Minibinder variants against 4-hydroxybenzoyl-CoA thioesterase

The target is a bacterial 4-hydroxybenzoyl-CoA thioesterase.

Target sequence: MKEFTTTIKVRSYECDIYGHVNNAVYLQYCEAARVEFLETMGYDLQKLKELNILLPIVRIEIDYKRPLFMNELIEVTVKWTGRRKSSAYFEQQIRKLPDGELAAKAKVTWVCTDLKGRPQPIPHLLLDAVKKHFGPVPEQFD

Starting binder sequence: GEKNYTEAEMPIIYEKLKKALAESKNGEGEKILEFLQEARTAKEARKGIKLIKKNKKKLSKDEYKNLLIIARFRLKRAKRNEAAAAQ

The predicted pose of the binder on its target:
């Protein structure tokens, strides 16, 4: 499975008075990367909503390894590491450029639902798109 | 070589390494890079250098060269940080 990456520059308003990025903002970097991942495959959240598809996040686990500072250039990764019928598991990393030093690791679980929030199978259109761009997603049983 | 690479040179080295890793068929270079990305101390950076040298046969020329450059850059940085903390 090939990982997706995007580059973000840390902005002043994301930092506290000591120049450190707030821990909650790390999750926002991860979300931005997931949105761009979908866009690479030809989808966005609005288009998916029009198709009766929502992708709510149900769990995030994040390990903070290093602080981030204003004006740093970081890369944020997305890797679709596994799935069940309706659930998807992503691994994401935040790395400091220029040499890729690890700043954070996250495990993200989302569930494919309809507009009423009821779980539904991950549509083949998404599975086919990820297979084409990044390779097949391993299916987990039990 | 043992050339001291600067921070300004690292983006090119890192991109070359990622390209070489994407072309690899055995995954050994990627495992070593992951170790280096998590390494924080000079001791850990030295372990990374040893891993690169031990696994030279499993690495492409570009993987080997660029992994060593990154590992040595991190060793130098770790030594500097540890010396500063001891003062």
């Amino acid at each position: 499975m090939k990982e997706f990456t995007t580059t973000i520059k840390v902005r002043s308003y994301e930092c506290d008075i000591y120049g450190h990025v707030n821990n909650a903002v790390y999750l926002q970097y991860c979300e931005a990367a997931r949105v761009e991942f979908l866009e690479t495959m030809g989808y966005d959240l609005q288009k998916l909503k029009e198709l009766n598809i929502l992708l709510p996040i149900v769990r995030i686990e994040i390990d903070y390894k290093r602080p981030l500072f204003m004006n740093e250039l970081i890369e944020v990764t997305v890797k679709w590491t596994g799935r069940r019928k309706s659930s998807a598991y992503f691994e994401q990393q935040i790395r400091k450029l220029p040499d890729g030093e690890l700043a954070a690791k996250a495990k993200v679980t989302w569930v494919c639902t309809d507009l009423k929030g009821r779980p539904q199978p991950i549509p083949h259109l998404l599975l086919d798109a990820v297979k084409k761009h990044f390779g097949p997603v391993p299916e987990q049983f039990d | 070589g043992e050339k001291n690479y600067t921070e300004a040179e690292m983006p090119i080295i890192y991109e070359k390494l990622k390209k070489a890793l994407a072309e690899s068929k055995n995954g050994e270079g990627e495992k070593i890079l992951e170790f280096l990305q998590e390494a924080r101390t000079a001791k850990e950076a030295r372990k990374g250098i040893k891993l690169i040298k031990k696994n030279k046969k499993k690495l492409s020329k570009d993987e080997y060269k660029n992994l060593l450059i990154i590992a040595r850059f991190r060793l130098k940085r770790a030594k500097r940080n540890e010396a500063a903390a001891a003062q």

All structures and binding effects here are computed rather than measured, reflecting how a structure prediction model judges each interface.

Round 1 makes P11L in binder helix 1, and the variant is predicted to bind far better than the start. Proline touches only target P98, whereas leucine lies against both L97 and P98. Elsewhere, binder I70 comes to rest against target D99. Leucine probably covers more of this nonpolar patch, and it also suits a helix better. P11L is carried forward as the running best.

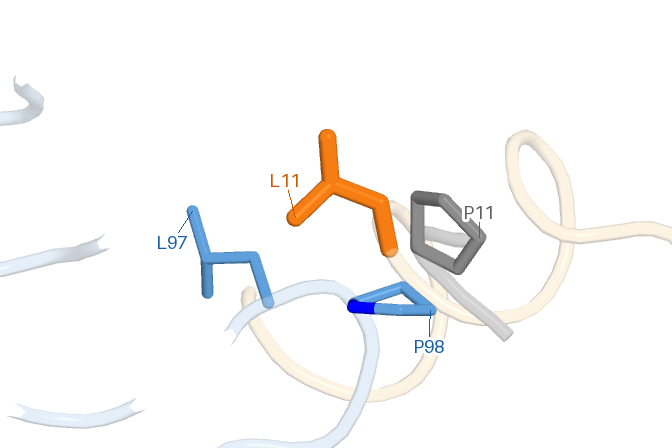
P11L beside target L97 and P98, with the old side chain gray, the new one orange and target residues blue. In every panel, a dashed line is a polar contact in that particular model; a bond that most other predictions lack is treated as absent in the text.

Round 2 tries K18R in helix 1, which underperforms the running best in silico. Arginine keeps lysine's salt bridge to target E75, adds another to target E3, and remains near the like-charged target R95. These contacts do not explain the decline, and the binder keeps K18.

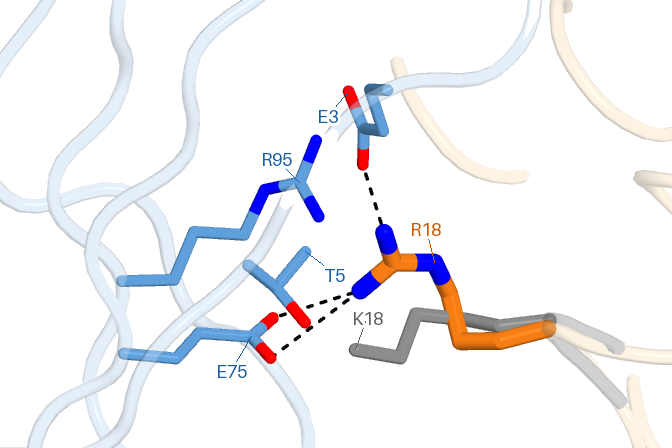
K18R with target E3, T5, E75 and R95.

In round 3, F73N in helix 4 leaves predicted binding about the same. Phenylalanine rests against target D99, while asparagine hydrogen-bonds to it. One interaction seems to compensate for the other, and the mutation is not adopted.

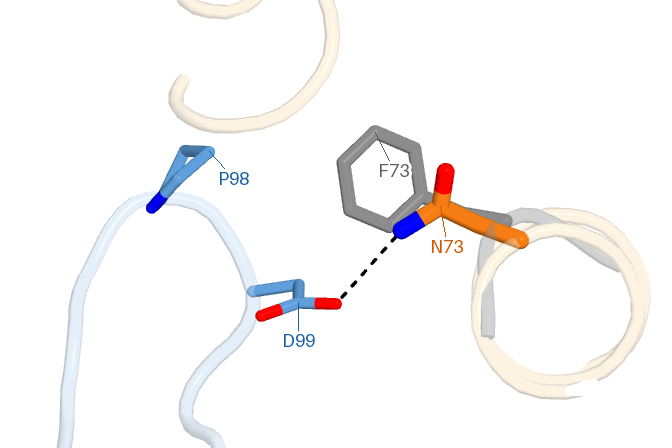
F73N beside target P98 and D99.

With E7N in helix 1, round 4 makes little difference to the modelled interface. Both side chains touch target P98, which suggests that the negative charge is dispensable. The running best retains E7.

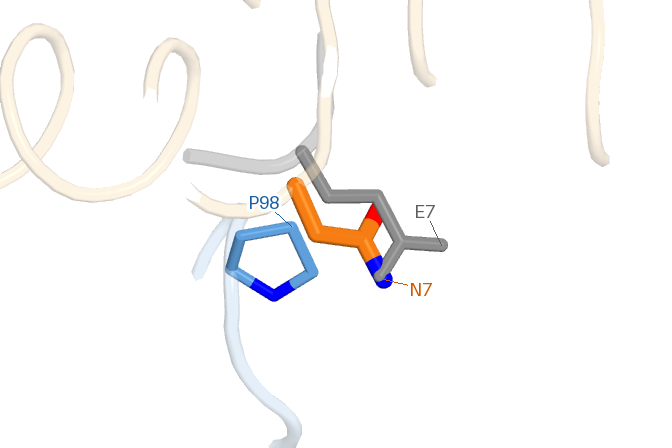
E7N next to target P98.

Round 5 introduces R74K in helix 4 and performs on a par with the running best in silico. Arginine forms salt bridges with target D99 and E101. Lysine keeps the first, loses the second and hydrogen-bonds to the D99 backbone, apparently an even trade. Binder R74 stays.

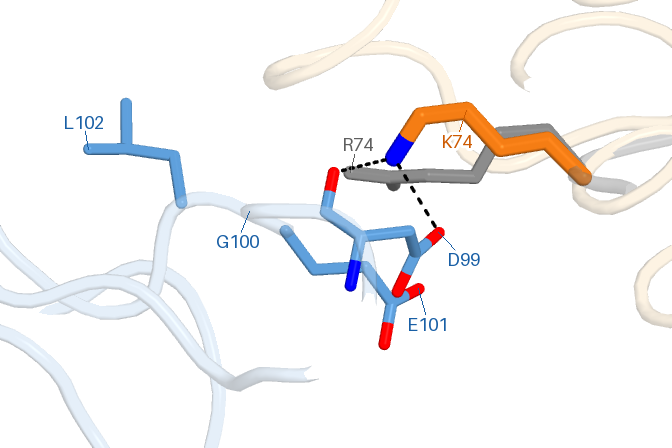
R74K with target D99, G100, E101 and L102.

Round 6, Q37F in helix 2, is predicted to impair binding severely. Glutamine fits against target R95 and G100 while its backbone hydrogen-bonds to that of target L102. The variant cannot be placed reliably, so its contacts are unknown, but a bulky nonpolar ring may disrupt this close approach of the backbones. The mutation is dropped.

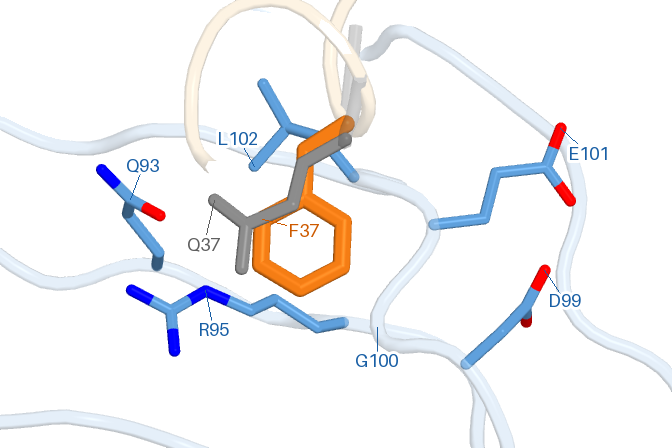
Q37F laid onto the earlier design's pose, near target R95, G100 and L102.

In round 7 the mutation is E7A, and the modelled interface deteriorates sharply. No dependable binding arrangement emerges. Alanine may be too short to preserve the contact with target P98 that glutamate and asparagine both make, though that hardly accounts for so large an effect. Binder E7 remains.

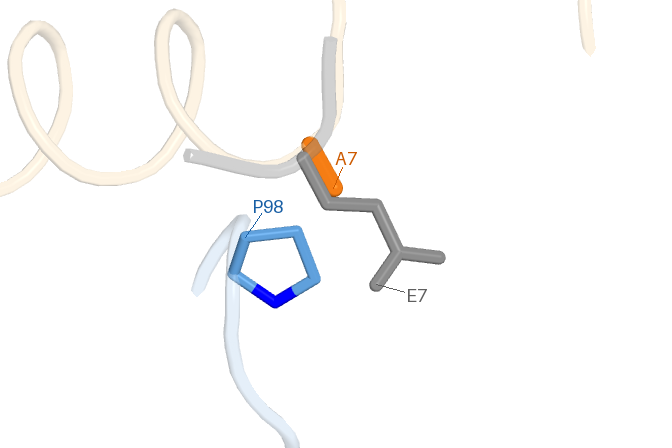
E7A beside target P98.

Round 8 tests E7Y, which is predicted to bind far worse and is discarded. Its position on the target is again uncertain. With both alanine and tyrosine faring poorly, the site beside target P98 appears to prefer a medium-sized polar side chain.

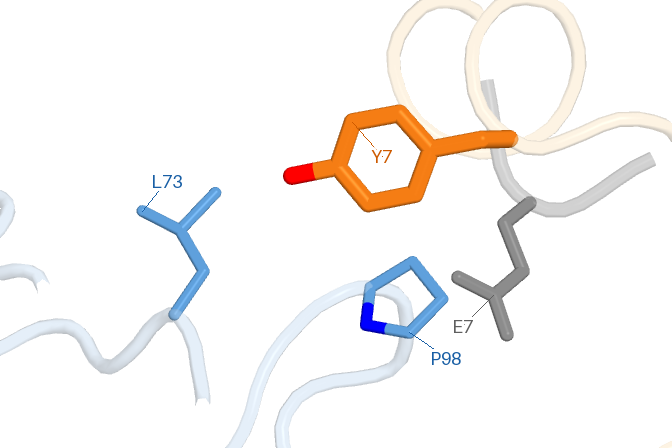
E7Y overlaid on the earlier design's pose, with target L73 and P98.

R74Y, in round 9, underperforms by a wide margin in silico and yields no trustworthy complex. Tyrosine cannot replace arginine's salt bridges to target D99 and E101. Since lysine is tolerated, lost positive charge is a likely cause, although the ring's shape may also matter. The running best is unchanged.

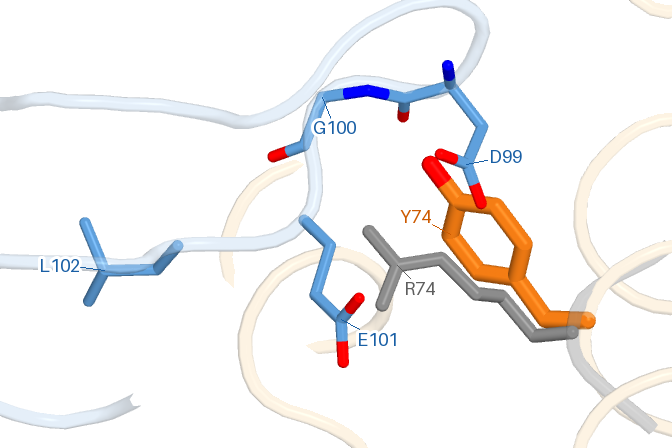
R74Y laid onto the earlier design's pose, near target D99 through L102.

Round 10 combines E7K/F73I/R77F, and the design is predicted to bind far worse. In the running best, E7 touches target P98, F73 touches target D99, and R77 in helix 4 forms salt bridges with target D99 and E101. The new contacts cannot be assigned. Removing a positive charge from beside that acidic pair is a plausible cost, but none of these mutations is tested alone. All are set aside.

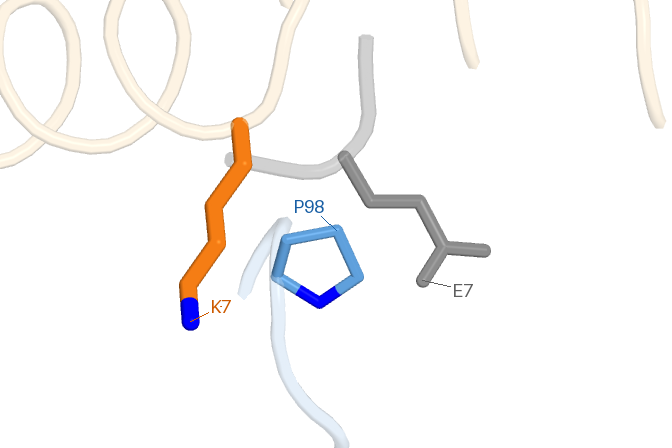
E7K overlaid on the earlier design's pose, beside target P98.

Round 11 makes I70N in helix 4, and the modelled interface improves. Isoleucine merely leans on target D99, whereas asparagine hydrogen-bonds to its backbone. Binder R74 also gains a hydrogen bond to that backbone, and binder Q37 replaces E38 in making a backbone hydrogen bond to target R66. A small amide seems a better partner for the exposed polar groups of the target loop. I70N joins P11L in the running best.

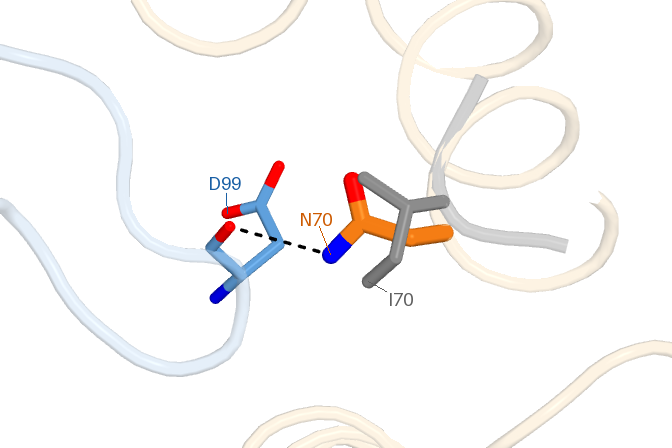
I70N next to target D99.

In round 12, Y14R/E28K/E63A is predicted to impair binding. Binder Y14, in helix 1, hydrogen-bonds to target E75 and R95 and lies along target L97 through G100. Arginine forms a salt bridge with E75, touches L97 and bonds to the D99 backbone, but covers less of the loop and brings positive charge near R95. Binder positions 28 and 63 make no persistent target contact before or after, so losing the ring is a plausible, though unisolated, cause. The set is not kept.

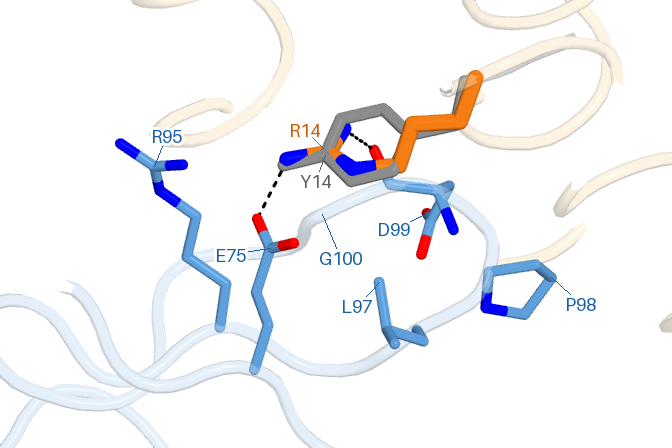
Y14R with target E75, R95 and L97 through G100.

Round 13 brings Q37N/R40Y/R77K, which outperforms the running best in silico. Binder N37 gives up glutamine's contacts with target R95 and G100 and settles against target L102, with hydrogen bonds still linking it to R66 and the L102 backbone. In the binder loop, Y40 keeps arginine's hydrogen bond to the target K65 backbone and its contact with target R66, without placing like charges together. Binder K77 preserves the salt bridges to target D99 and E101, and binder E38 switches its salt bridge from target K105 to K65. Relief of repulsion may contribute, but the credit belongs to the set, and all three mutations enter the running best.

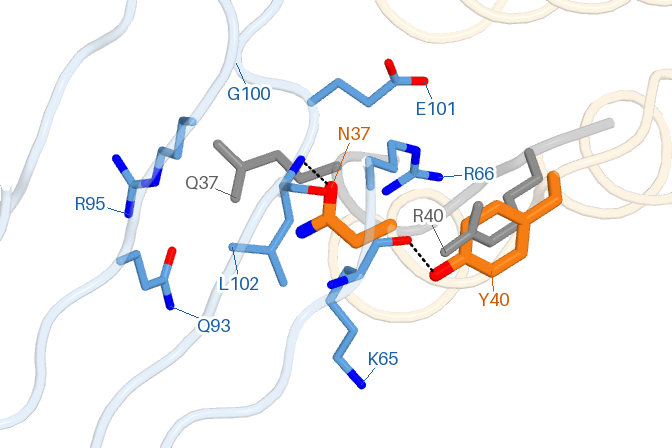
Q37N and R40Y with target residues including K65, R66, R95, G100 and L102.

With N37M/N70A/N81R in round 14, the modelled interface deteriorates greatly, leaving no reliable placement. Methionine and alanine lack the amides that sit by the backbone of target L102 and D99, while binder N81 in helix 4 has no stable contact to lose. Lost hydrogen bonding could be responsible, though the effects cannot be separated. None of the mutations is retained.

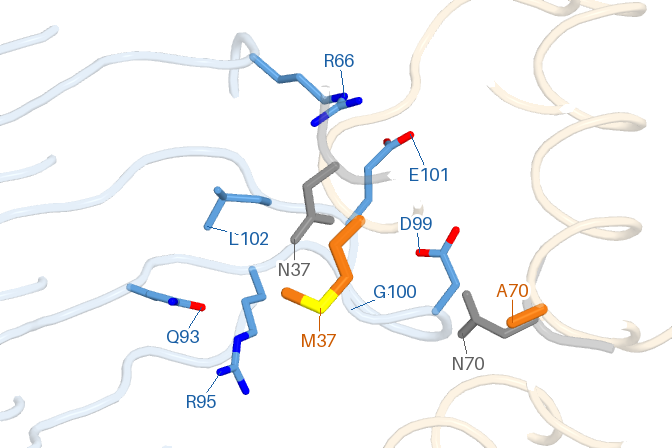
N37M and N70A laid onto the earlier design's pose, near target R66, D99 and L102.

Round 15 applies N37L/Y40Q/R74H, which is predicted to bind far worse and is not carried forward. The resulting complex is too uncertain to read. Leucine removes the amide beside target L102, glutamine removes the ring against target R66, and the shorter, mostly neutral histidine may not reach target D99 and E101 as arginine does. Any of these could contribute.

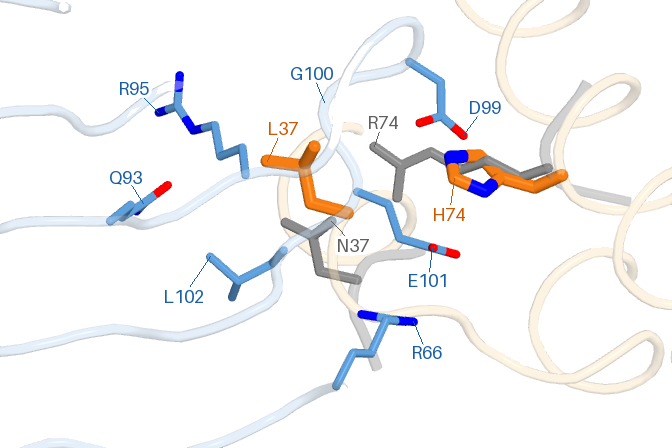
N37L and R74H overlaid on the earlier design's pose, with target R66, D99, E101 and L102.

L11P/E28A/Y40D, in round 16, underperforms heavily in silico. Proline keeps the contact with target P98 but loses L97, and binder position 28 still has no lasting target contact. Binder D40 gains a salt bridge to target R66 but gives up tyrosine's packing there and its hydrogen bond to the target K65 backbone. Round 1 suggests that proline explains at least part of the loss. The running best stands.

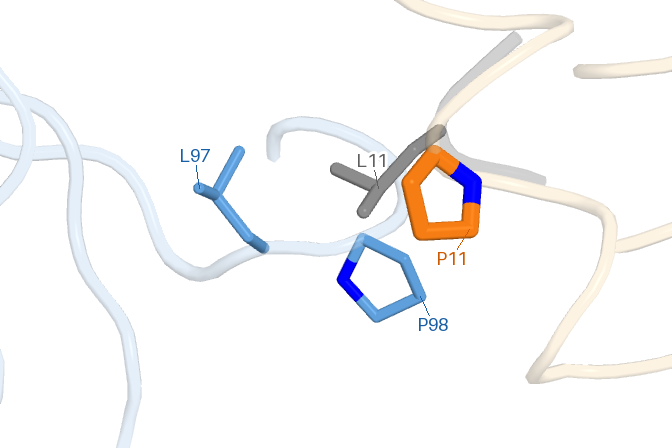
L11P beside target L97 and P98.

Round 17 tries E7A/E38L/Y40L, which is predicted to impair binding severely and gives no credible docked arrangement. The leucines replace binder E38, which forms a salt bridge with target K65, and binder Y40, which engages target K65 and R66. E7A, beside target P98, is very damaging alone in round 7 and might suffice here, so the leucines cannot be judged separately. The set is dropped.

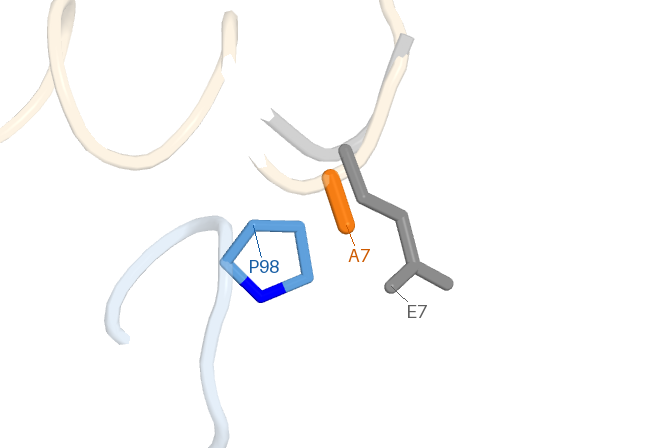
E7A laid onto the earlier design's pose, next to target P98.

The best design overall comes from round 13. It carries P11L/Q37N/R40Y/I70N/R77K, has a confidently modelled interface, and is predicted to bind far better than the start.

Final binder sequence: GEKNYTEAEMLIIYEKLKKALAESKNGEGEKILEFLNEAYTAKEARKGIKLIKKNKKKLSKDEYKNLLINARFRLKKAKRNEAAAAQ

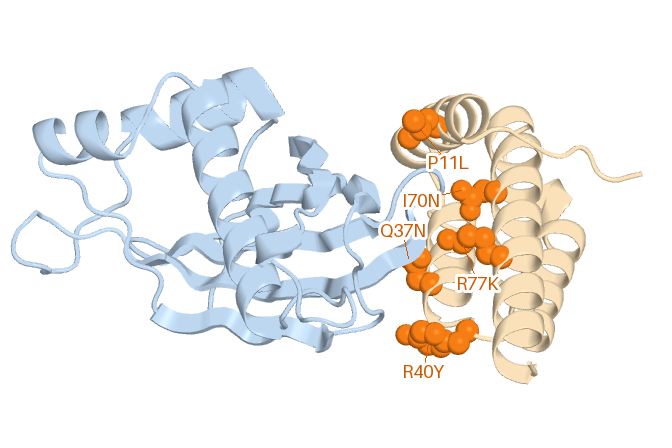
The whole final complex, with the target pale blue, the binder pale orange and side chains that differ from the start as orange spheres.

The predictions favor a binder that meets the target's L97 to L102 stretch with two kinds of chemistry. Helix 1 covers the nonpolar part, with leucine at binder position 11 against target L97 and P98, and M10 and a medium-sized polar residue at position 7 against P98. Binder Y14 lies along the same loop and hydrogen-bonds to target E75 and R95, while binder K18 pairs with E75. Helix 4 serves the polar part, with asparagine at position 70 for the target D99 backbone and arginine or lysine at 74 and 77 facing D99 and E101. Binder position 73 accepts phenylalanine or asparagine.

Toward target L102, K65 and R66, the predictions favor an amide at binder position 37, with glutamate retained at 38 and tyrosine at 40, although N37 and Y40 are supported only together with K77. They disfavor proline at 11, alanine or tyrosine at 7, phenylalanine at 37, tyrosine at 74 and, less strongly, arginine at 18. Combinations that remove the ring at 14 or the charge at 77 also fare poorly. A new salt bridge is no assurance of better predicted binding, especially when it comes at the expense of close packing or hydrogen bonds to the target's backbone.